# Substitutions in a nanobody designed against a RelE/StbE family toxin

The target is a bacterial addiction module toxin of the RelE/StbE family.

Target sequence: MTYKVSIKKSAVKILNKIQEPYYSSIKSSILQLGENPRPQGYIKLKGREAYRIRISDYRIIYEIFDNELIVDVVALGHRKDIY

Starting nanobody, numbered sequentially along the chain: EVQLVESGGGVVQPGGSLRLSCAASGFTFSSNNMHWVRQAPGKGPEWVSSIGSGGSHPLYADSVKGRFTISRDNSKNTLYLQMNSLRPEDTALYYCARTPGDSNIIFQSPEGLDYSSQGTLVTVSS

All structures here are predictions, and the outcomes are computed from their interfaces, not measured.

1. The first variant changes binder histidine 57 to phenylalanine and isoleucine 106 to aspartate. It ranks far lower than the starting design, which remains the reference. There, His57 lies against target Lys4, Leu69 and Ile70 and hydrogen-bonds to the backbone of Glu68, while binder Ile106 pairs its backbone with target Val5 and Ile7. The variant cannot be placed confidently, perhaps because phenylalanine lacks a polar group and aspartate is poorly suited to strand pairing.

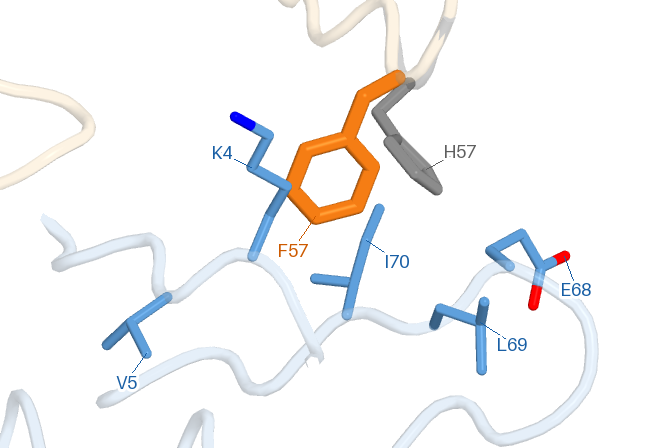
Histidine 57 to phenylalanine, overlaid on the reference pose, with the old side chain gray, the new one orange and target residues, including Lys4, Glu68 and Ile70, blue. Throughout, dashed lines are the polar contacts of just the one model drawn; the discussion ignores those that don't recur across predictions.

2. Changing binder histidine 57 to valine and glutamine 108 to threonine makes the modelled interaction much weaker. In the reference, Gln108 hydrogen-bonds to target Ser6 and Asp72, pairs its backbone with Ile7 and rests against Ile7 and Lys8. Threonine may be too short to span these partners, and valine has no side-chain hydrogen-bonding group, but no reliable model of the complex is available to confirm either cause.

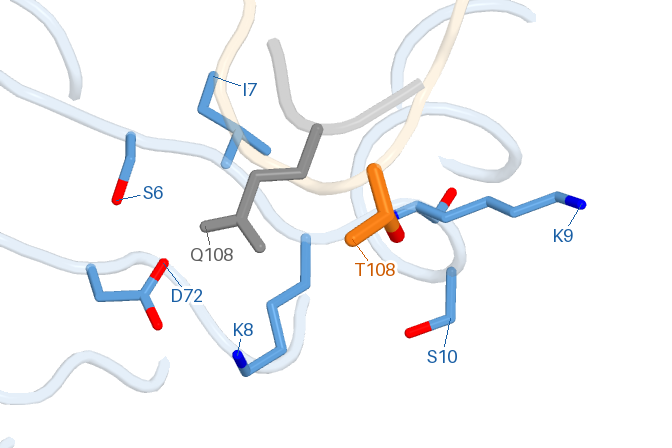
Glutamine 108 to threonine, overlaid on the reference pose beside target Ser6, Ile7, Lys8 and Asp72.

3. Binder serine 103 to glutamine, together with asparagine 104 to tyrosine, is strongly disfavored by the calculation. Both original residues only graze the target, Ser103 at target Lys4 and Asn104 along target Thr2 to Val5 and at Leu31. The variant's placement is uncertain, and such faint contacts do not explain the loss.

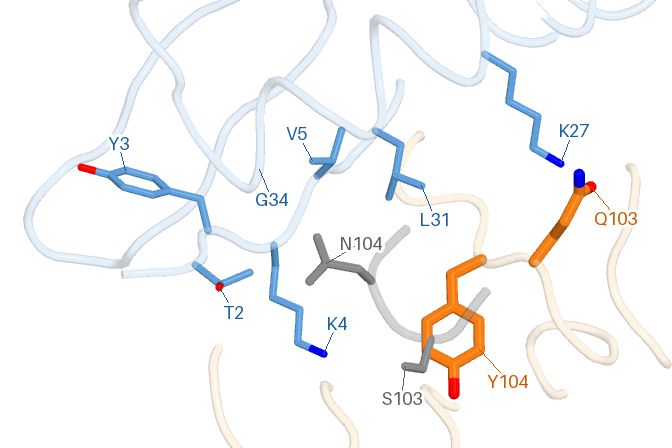
Serine 103 to glutamine and asparagine 104 to tyrosine, overlaid near target Thr2 to Val5 and Leu31.

4. With binder serine 103 changed to alanine and phenylalanine 107 to tryptophan, the variant underperforms in silico. The reference Phe107 sits against target Ile7 and Val12, a nonpolar patch formed by a strand and a helix. Tryptophan is also aromatic but may be too bulky here, although the pose is doubtful and the alanine could contribute.

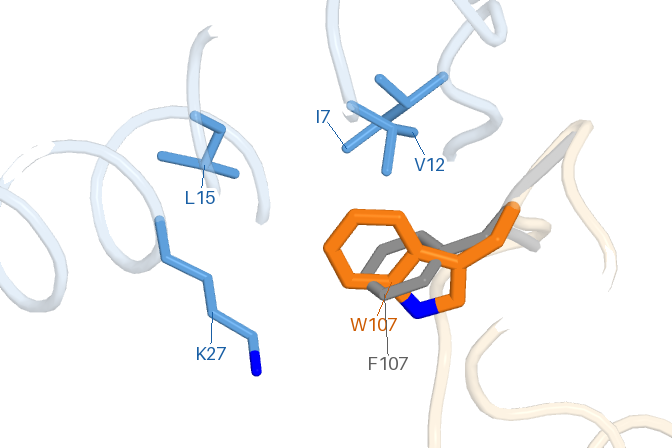
Phenylalanine 107 to tryptophan, with target Ile7, Val12, Leu15 and Lys27.

5. This variant takes binder isoleucine 105 to methionine and phenylalanine 107 to aspartate, and it ranks far lower. In the reference, Ile105 covers target Val5, Ile7 and Leu31, continuing the hydrophobic surface met by binder Phe107. No dependable complex emerges. Burying a carboxylate against nonpolar side chains is a likely penalty, and flexible methionine may add to it.

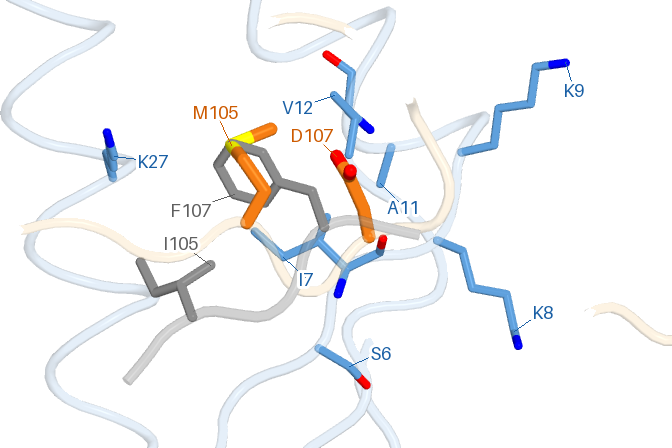
Isoleucine 105 to methionine and phenylalanine 107 to aspartate, overlaid near target Ile7, Val12 and Lys27.

6. The modelled interaction weakens sharply on changing binder glutamine 108 to asparagine and glutamate 111 to glycine. Asparagine keeps the amide but is one carbon shorter, so it may fail to reach target Ser6 and Asp72. Glycine removes the side chain of a residue that hydrogen-bonds to target Asn16. The new contacts cannot be assigned with confidence.

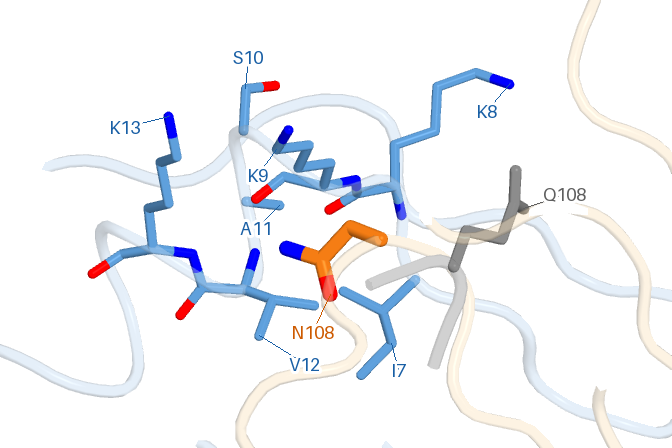
Glutamine 108 to asparagine, overlaid beside target Ile7 through Lys13.

7. Binder histidine 57 to glutamine, with proline 58 to lysine, ranks far higher, and this variant becomes the reference. Gln57 still lies against target Lys4 and Ile70, but its hydrogen bond goes to the backbone of Leu69 instead of Glu68. Binder Lys58 only brushes target Ile70, while binder Asn33 gains packing against target Lys4. The flexible amide may fit this strand better, or removing proline may let the loop adjust; the two effects are not separated.

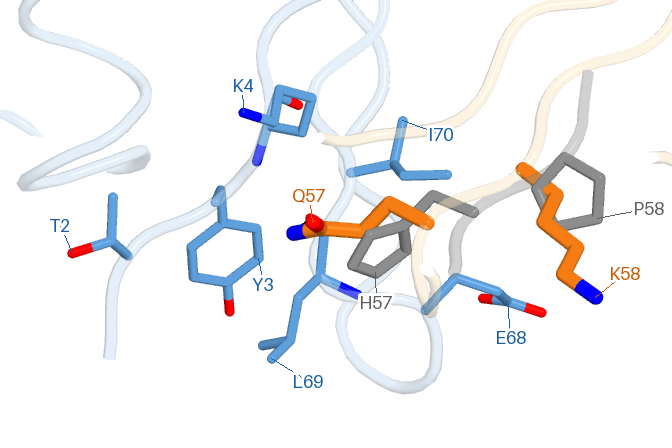
Histidine 57 to glutamine and proline 58 to lysine, with target Lys4, Glu68, Leu69 and Ile70.

8. Changing binder asparagine 33 to aspartate and aspartate 102 to serine is strongly favored by the calculation, and both substitutions join the reference. Where Asn33 offers target Lys4 a neutral hydrogen bond and packing, the similarly sized Asp33 forms a salt bridge. Binder Leu59 also gains contact with target Ser6. Position 102 has no persistent partner in either design, so charge pairing is the more evident explanation, though an indirect effect of the serine remains possible.

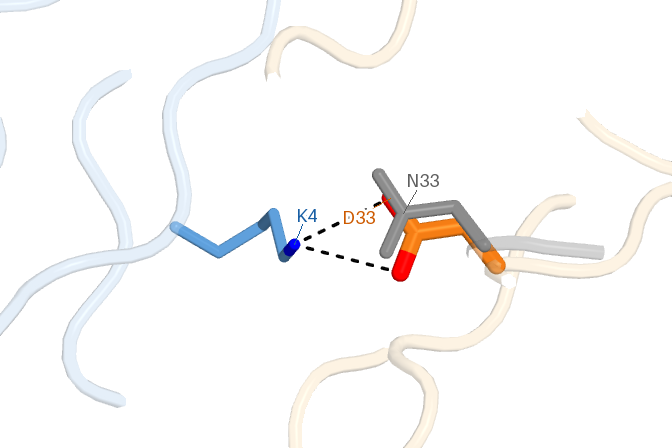
Asparagine 33 to aspartate, with target Lys4.

9. A variant carrying binder aspartate 33 to valine and isoleucine 106 to glutamine underperforms heavily in silico. Valine cannot form the salt bridge to target Lys4. The reference Ile106 leans on target Lys4 and Ser6, and its branched side chain favors the extended backbone needed for strand pairing. Both substitutions could therefore loosen the same region, although the resulting pose is unreliable.

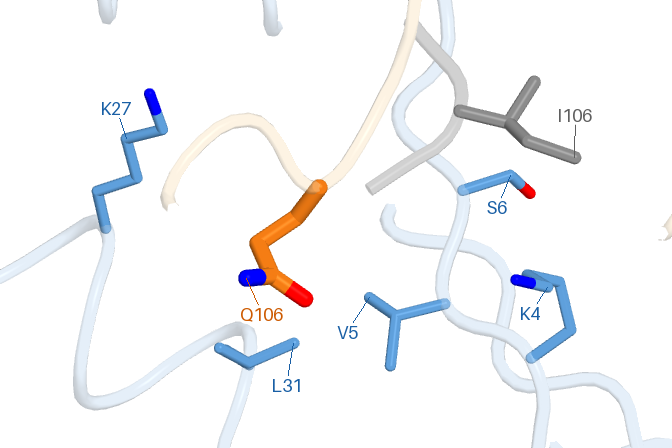
Isoleucine 106 to glutamine, overlaid near target Lys4, Val5 and Ser6.

10. Binder glycine 52 to serine and phenylalanine 107 to threonine together rank far lower. Position 52 stays at the fringe of target Lys4. Binder Thr107 keeps contact with target Val12 but loses Ile7, whereas the phenyl ring spans both. New hydrogen bonds from binder Asn104 to the backbone of target Tyr3 and Val5 do not compensate, which suggests that hydrophobic coverage matters more here.

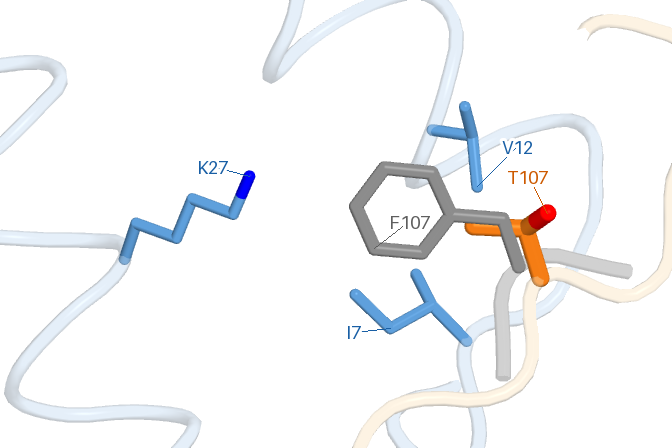
Phenylalanine 107 to threonine, with target Ile7, Val12 and Lys27.

11. When binder aspartate 33 returns to asparagine and glutamine 57 changes to aspartate, the modelled interaction gets much weaker. The first substitution removes the charged partner of target Lys4. The second leaves a shorter side chain that cannot donate a hydrogen bond to the backbone of target Leu69. The complex is poorly defined, but a negative charge at 57 apparently does not replace one at 33.

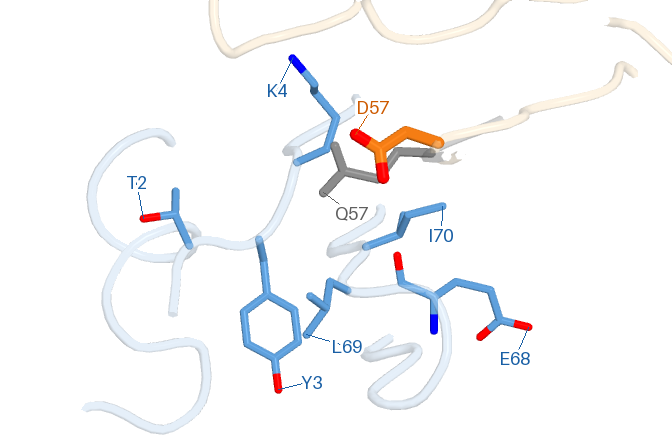
Glutamine 57 to aspartate, with target Lys4, Glu68, Leu69 and Ile70.

12. Two reversions in the binder, aspartate 33 to asparagine and lysine 58 to proline, are strongly disfavored by the calculation. Asn33 now scarcely reaches target Lys4, and binder Leu59 loses target Ser6, while position 58 remains marginal to target Ile70. Binder Gln57 and Ser102 are thus insufficient to hold the reference's rank. The result fits an important salt bridge, though proline may also constrain its loop.

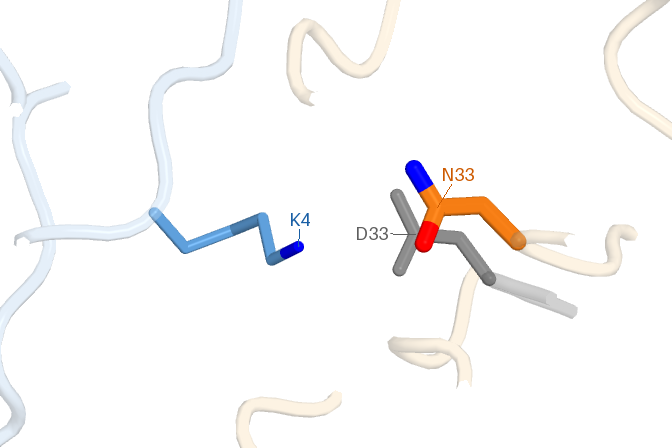
Aspartate 33 to asparagine, with target Lys4.

13. Changing binder isoleucine 105 to glutamine and serine 109 to arginine gives a variant that ranks far lower. In the reference, Ile105 nestles among target Val5, Ile7, Lys27 and Leu31, and binder Ser109 adjoins target Val12. A polar amide probably suits the largely nonpolar pocket poorly, and arginine may crowd the helix. Without a trustworthy pose, neither can be singled out.

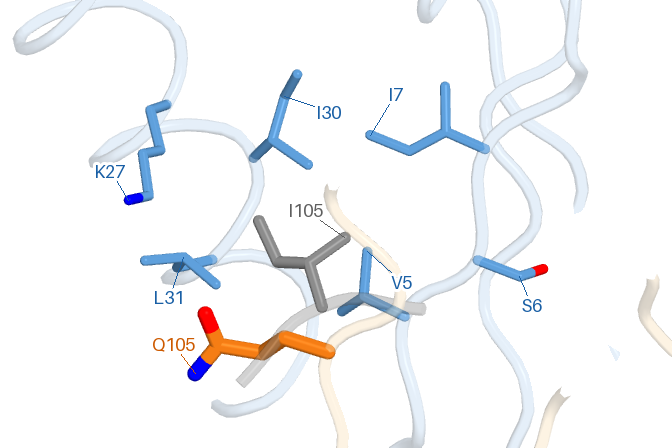
Isoleucine 105 to glutamine, with target Val5, Ile7, Lys27 and Leu31.

14. Binder glutamine 57 to proline, combined with isoleucine 106 to threonine, greatly weakens the modelled interaction. Pro57 still touches target Lys4 and Ile70 but loses the hydrogen bond to Leu69. Binder Thr106 preserves the backbone pairing yet gives up packing against target Lys4 and Ser6, and binder Ile105 loses target Val5 and Lys27. Binder Lys65 also approaches the like-charged target Lys8. Although binder Ser103 and Asn104 add backbone hydrogen bonds, these seem unable to offset the losses.

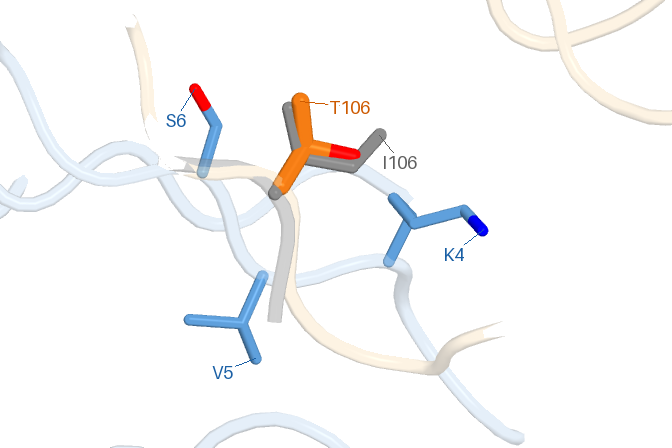
Isoleucine 106 to threonine, with target Lys4, Val5 and Ser6.

15. The variant with binder glutamine 57 to serine and glutamine 108 to asparagine underperforms by a wide margin in silico. Both substitutions shorten polar side chains, one directed at the backbone of target Leu69 and the other at target Ser6 and Asp72. The prediction settles on no clear arrangement, so insufficient reach is a plausible but unconfirmed cause.

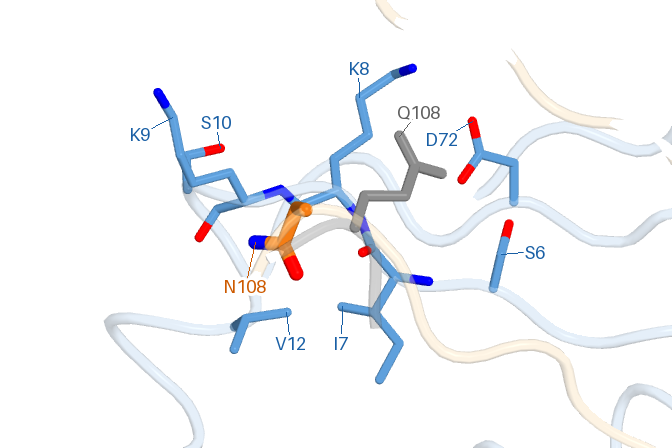
Glutamine 108 to asparagine, overlaid near target Ser6, Ile7, Lys8 and Asp72.

16. Taking binder glutamine 57 to asparagine and phenylalanine 107 to isoleucine puts the design far lower in rank. Asn57 keeps its packing and hydrogen-bonds to the backbones of target Glu68 and Leu69. Binder Ile107, like threonine before it, meets target Val12 but misses Ile7, suggesting that hydrophobicity without the ring's reach is inadequate. Elsewhere, binder Gln108 and Ser109 gain contacts with target Lys8 and Lys9, respectively, while binder Leu59 and Ile105 lose target Ser6 and Lys27.

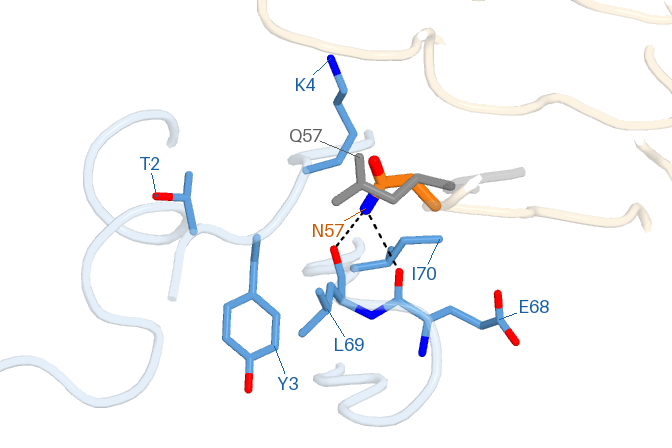
Glutamine 57 to asparagine, with target Lys4, Glu68, Leu69 and Ile70.

17. Binder lysine 58 to isoleucine, paired with isoleucine 105 to histidine, is heavily disfavored by the calculation. Lys58 has little direct contact to lose, whereas Ile105 occupies the pocket around target Val5, Ile7 and Leu31. A flat, polar imidazole may fit there badly, though the variant's position is unresolved and a loop effect from residue 58 cannot be excluded.

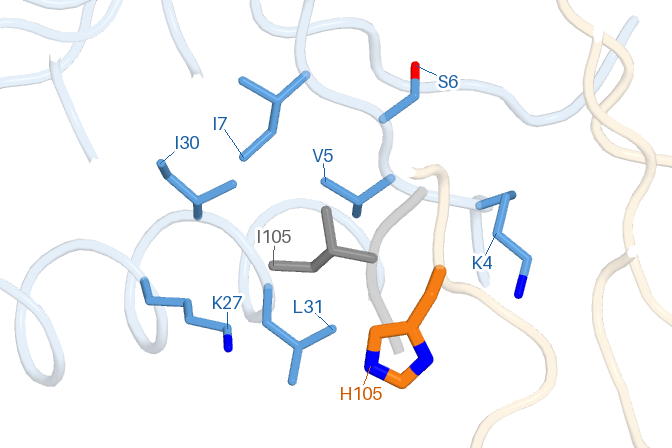
Isoleucine 105 to histidine, overlaid near target Val5, Ile7, Lys27 and Leu31.

18. With binder phenylalanine 107 changed to histidine and glutamine 108 to tryptophan, the modelled interaction becomes far weaker. Histidine would bring polarity to target Ile7 and Val12, and a bulky indole is unlikely to reproduce glutamine's hydrogen bonds to target Ser6 and Asp72. These inferences rest on the reference, since the variant has no convincing placement.

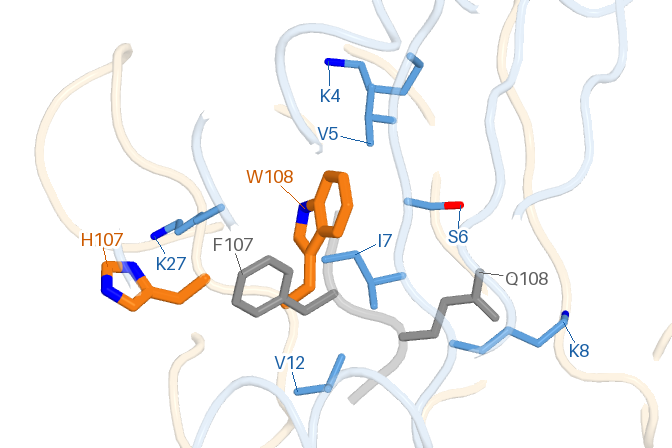
Phenylalanine 107 to histidine and glutamine 108 to tryptophan, overlaid near target Ser6, Ile7 and Val12.

19. Binder glutamine 57 to glutamate and leucine 59 to valine yield a variant that ranks far lower. Glutamate matches glutamine in length but lacks its donor for the backbone of target Leu69, and it may be repelled by target Glu68. Valine may fall short of target Ser6 and Ile70, which leucine contacts. The predicted complex is too uncertain to distinguish these possibilities.

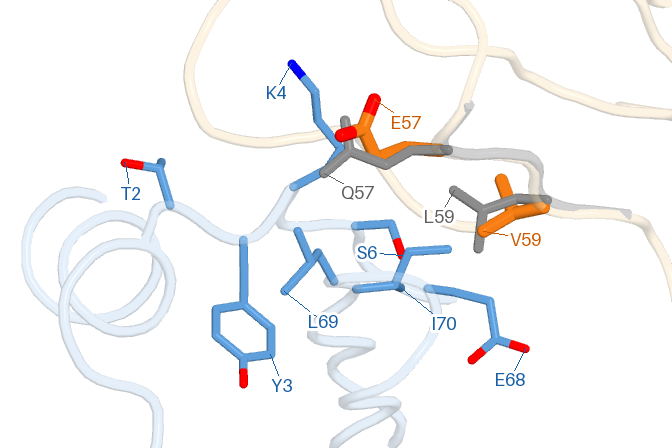
Glutamine 57 to glutamate and leucine 59 to valine, overlaid near target Ser6, Glu68, Leu69 and Ile70.

The best design overall is variant 8, which ranks far higher than the start and has a confidently predicted interface. It carries asparagine 33 to aspartate, histidine 57 to glutamine, proline 58 to lysine and aspartate 102 to serine.

Final sequence: EVQLVESGGGVVQPGGSLRLSCAASGFTFSSNDMHWVRQAPGKGPEWVSSIGSGGSQKLYADSVKGRFTISRDNSKNTLYLQMNSLRPEDTALYYCARTPGSSNIIFQSPEGLDYSSQGTLVTVSS

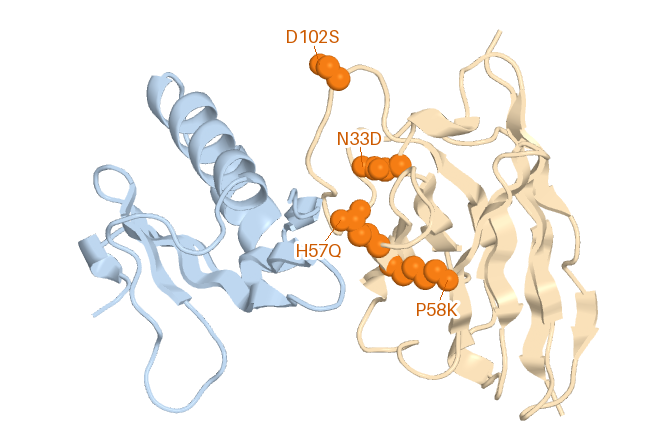
The final complex, with the target pale blue, the binder pale orange and side chains that differ from the start as orange spheres.

Against this target, the predictions favor a binder whose residues 105 to 108 run alongside the strand containing target Val5 to Ile7, with backbone pairing from binder positions 106 and 108. The preferred side chains are an aliphatic isoleucine at 105 for the nonpolar pocket, another at 106 against target Lys4 and Ser6, a phenyl ring at 107 spanning target Ile7 and Val12, and a glutamine at 108 reaching target Ser6 and Asp72. Around this core, they favor a carboxylate at 33 for target Lys4, a neutral glutamine at 57 for the backbone of target Leu69, leucine at 59 and a small serine at 109. Binder Lys58 and Ser102 accompany the gains without a clear contact role.

The calculations disfavor variants with polar or charged residues at 105 to 107, a smaller or larger side chain at 107 or 108, an acid at 57, or no negative charge at 33. Because the substitutions come in pairs, these preferences for single positions remain inferences. Extra hydrogen bonds appear to be a poor trade for lost hydrophobic packing.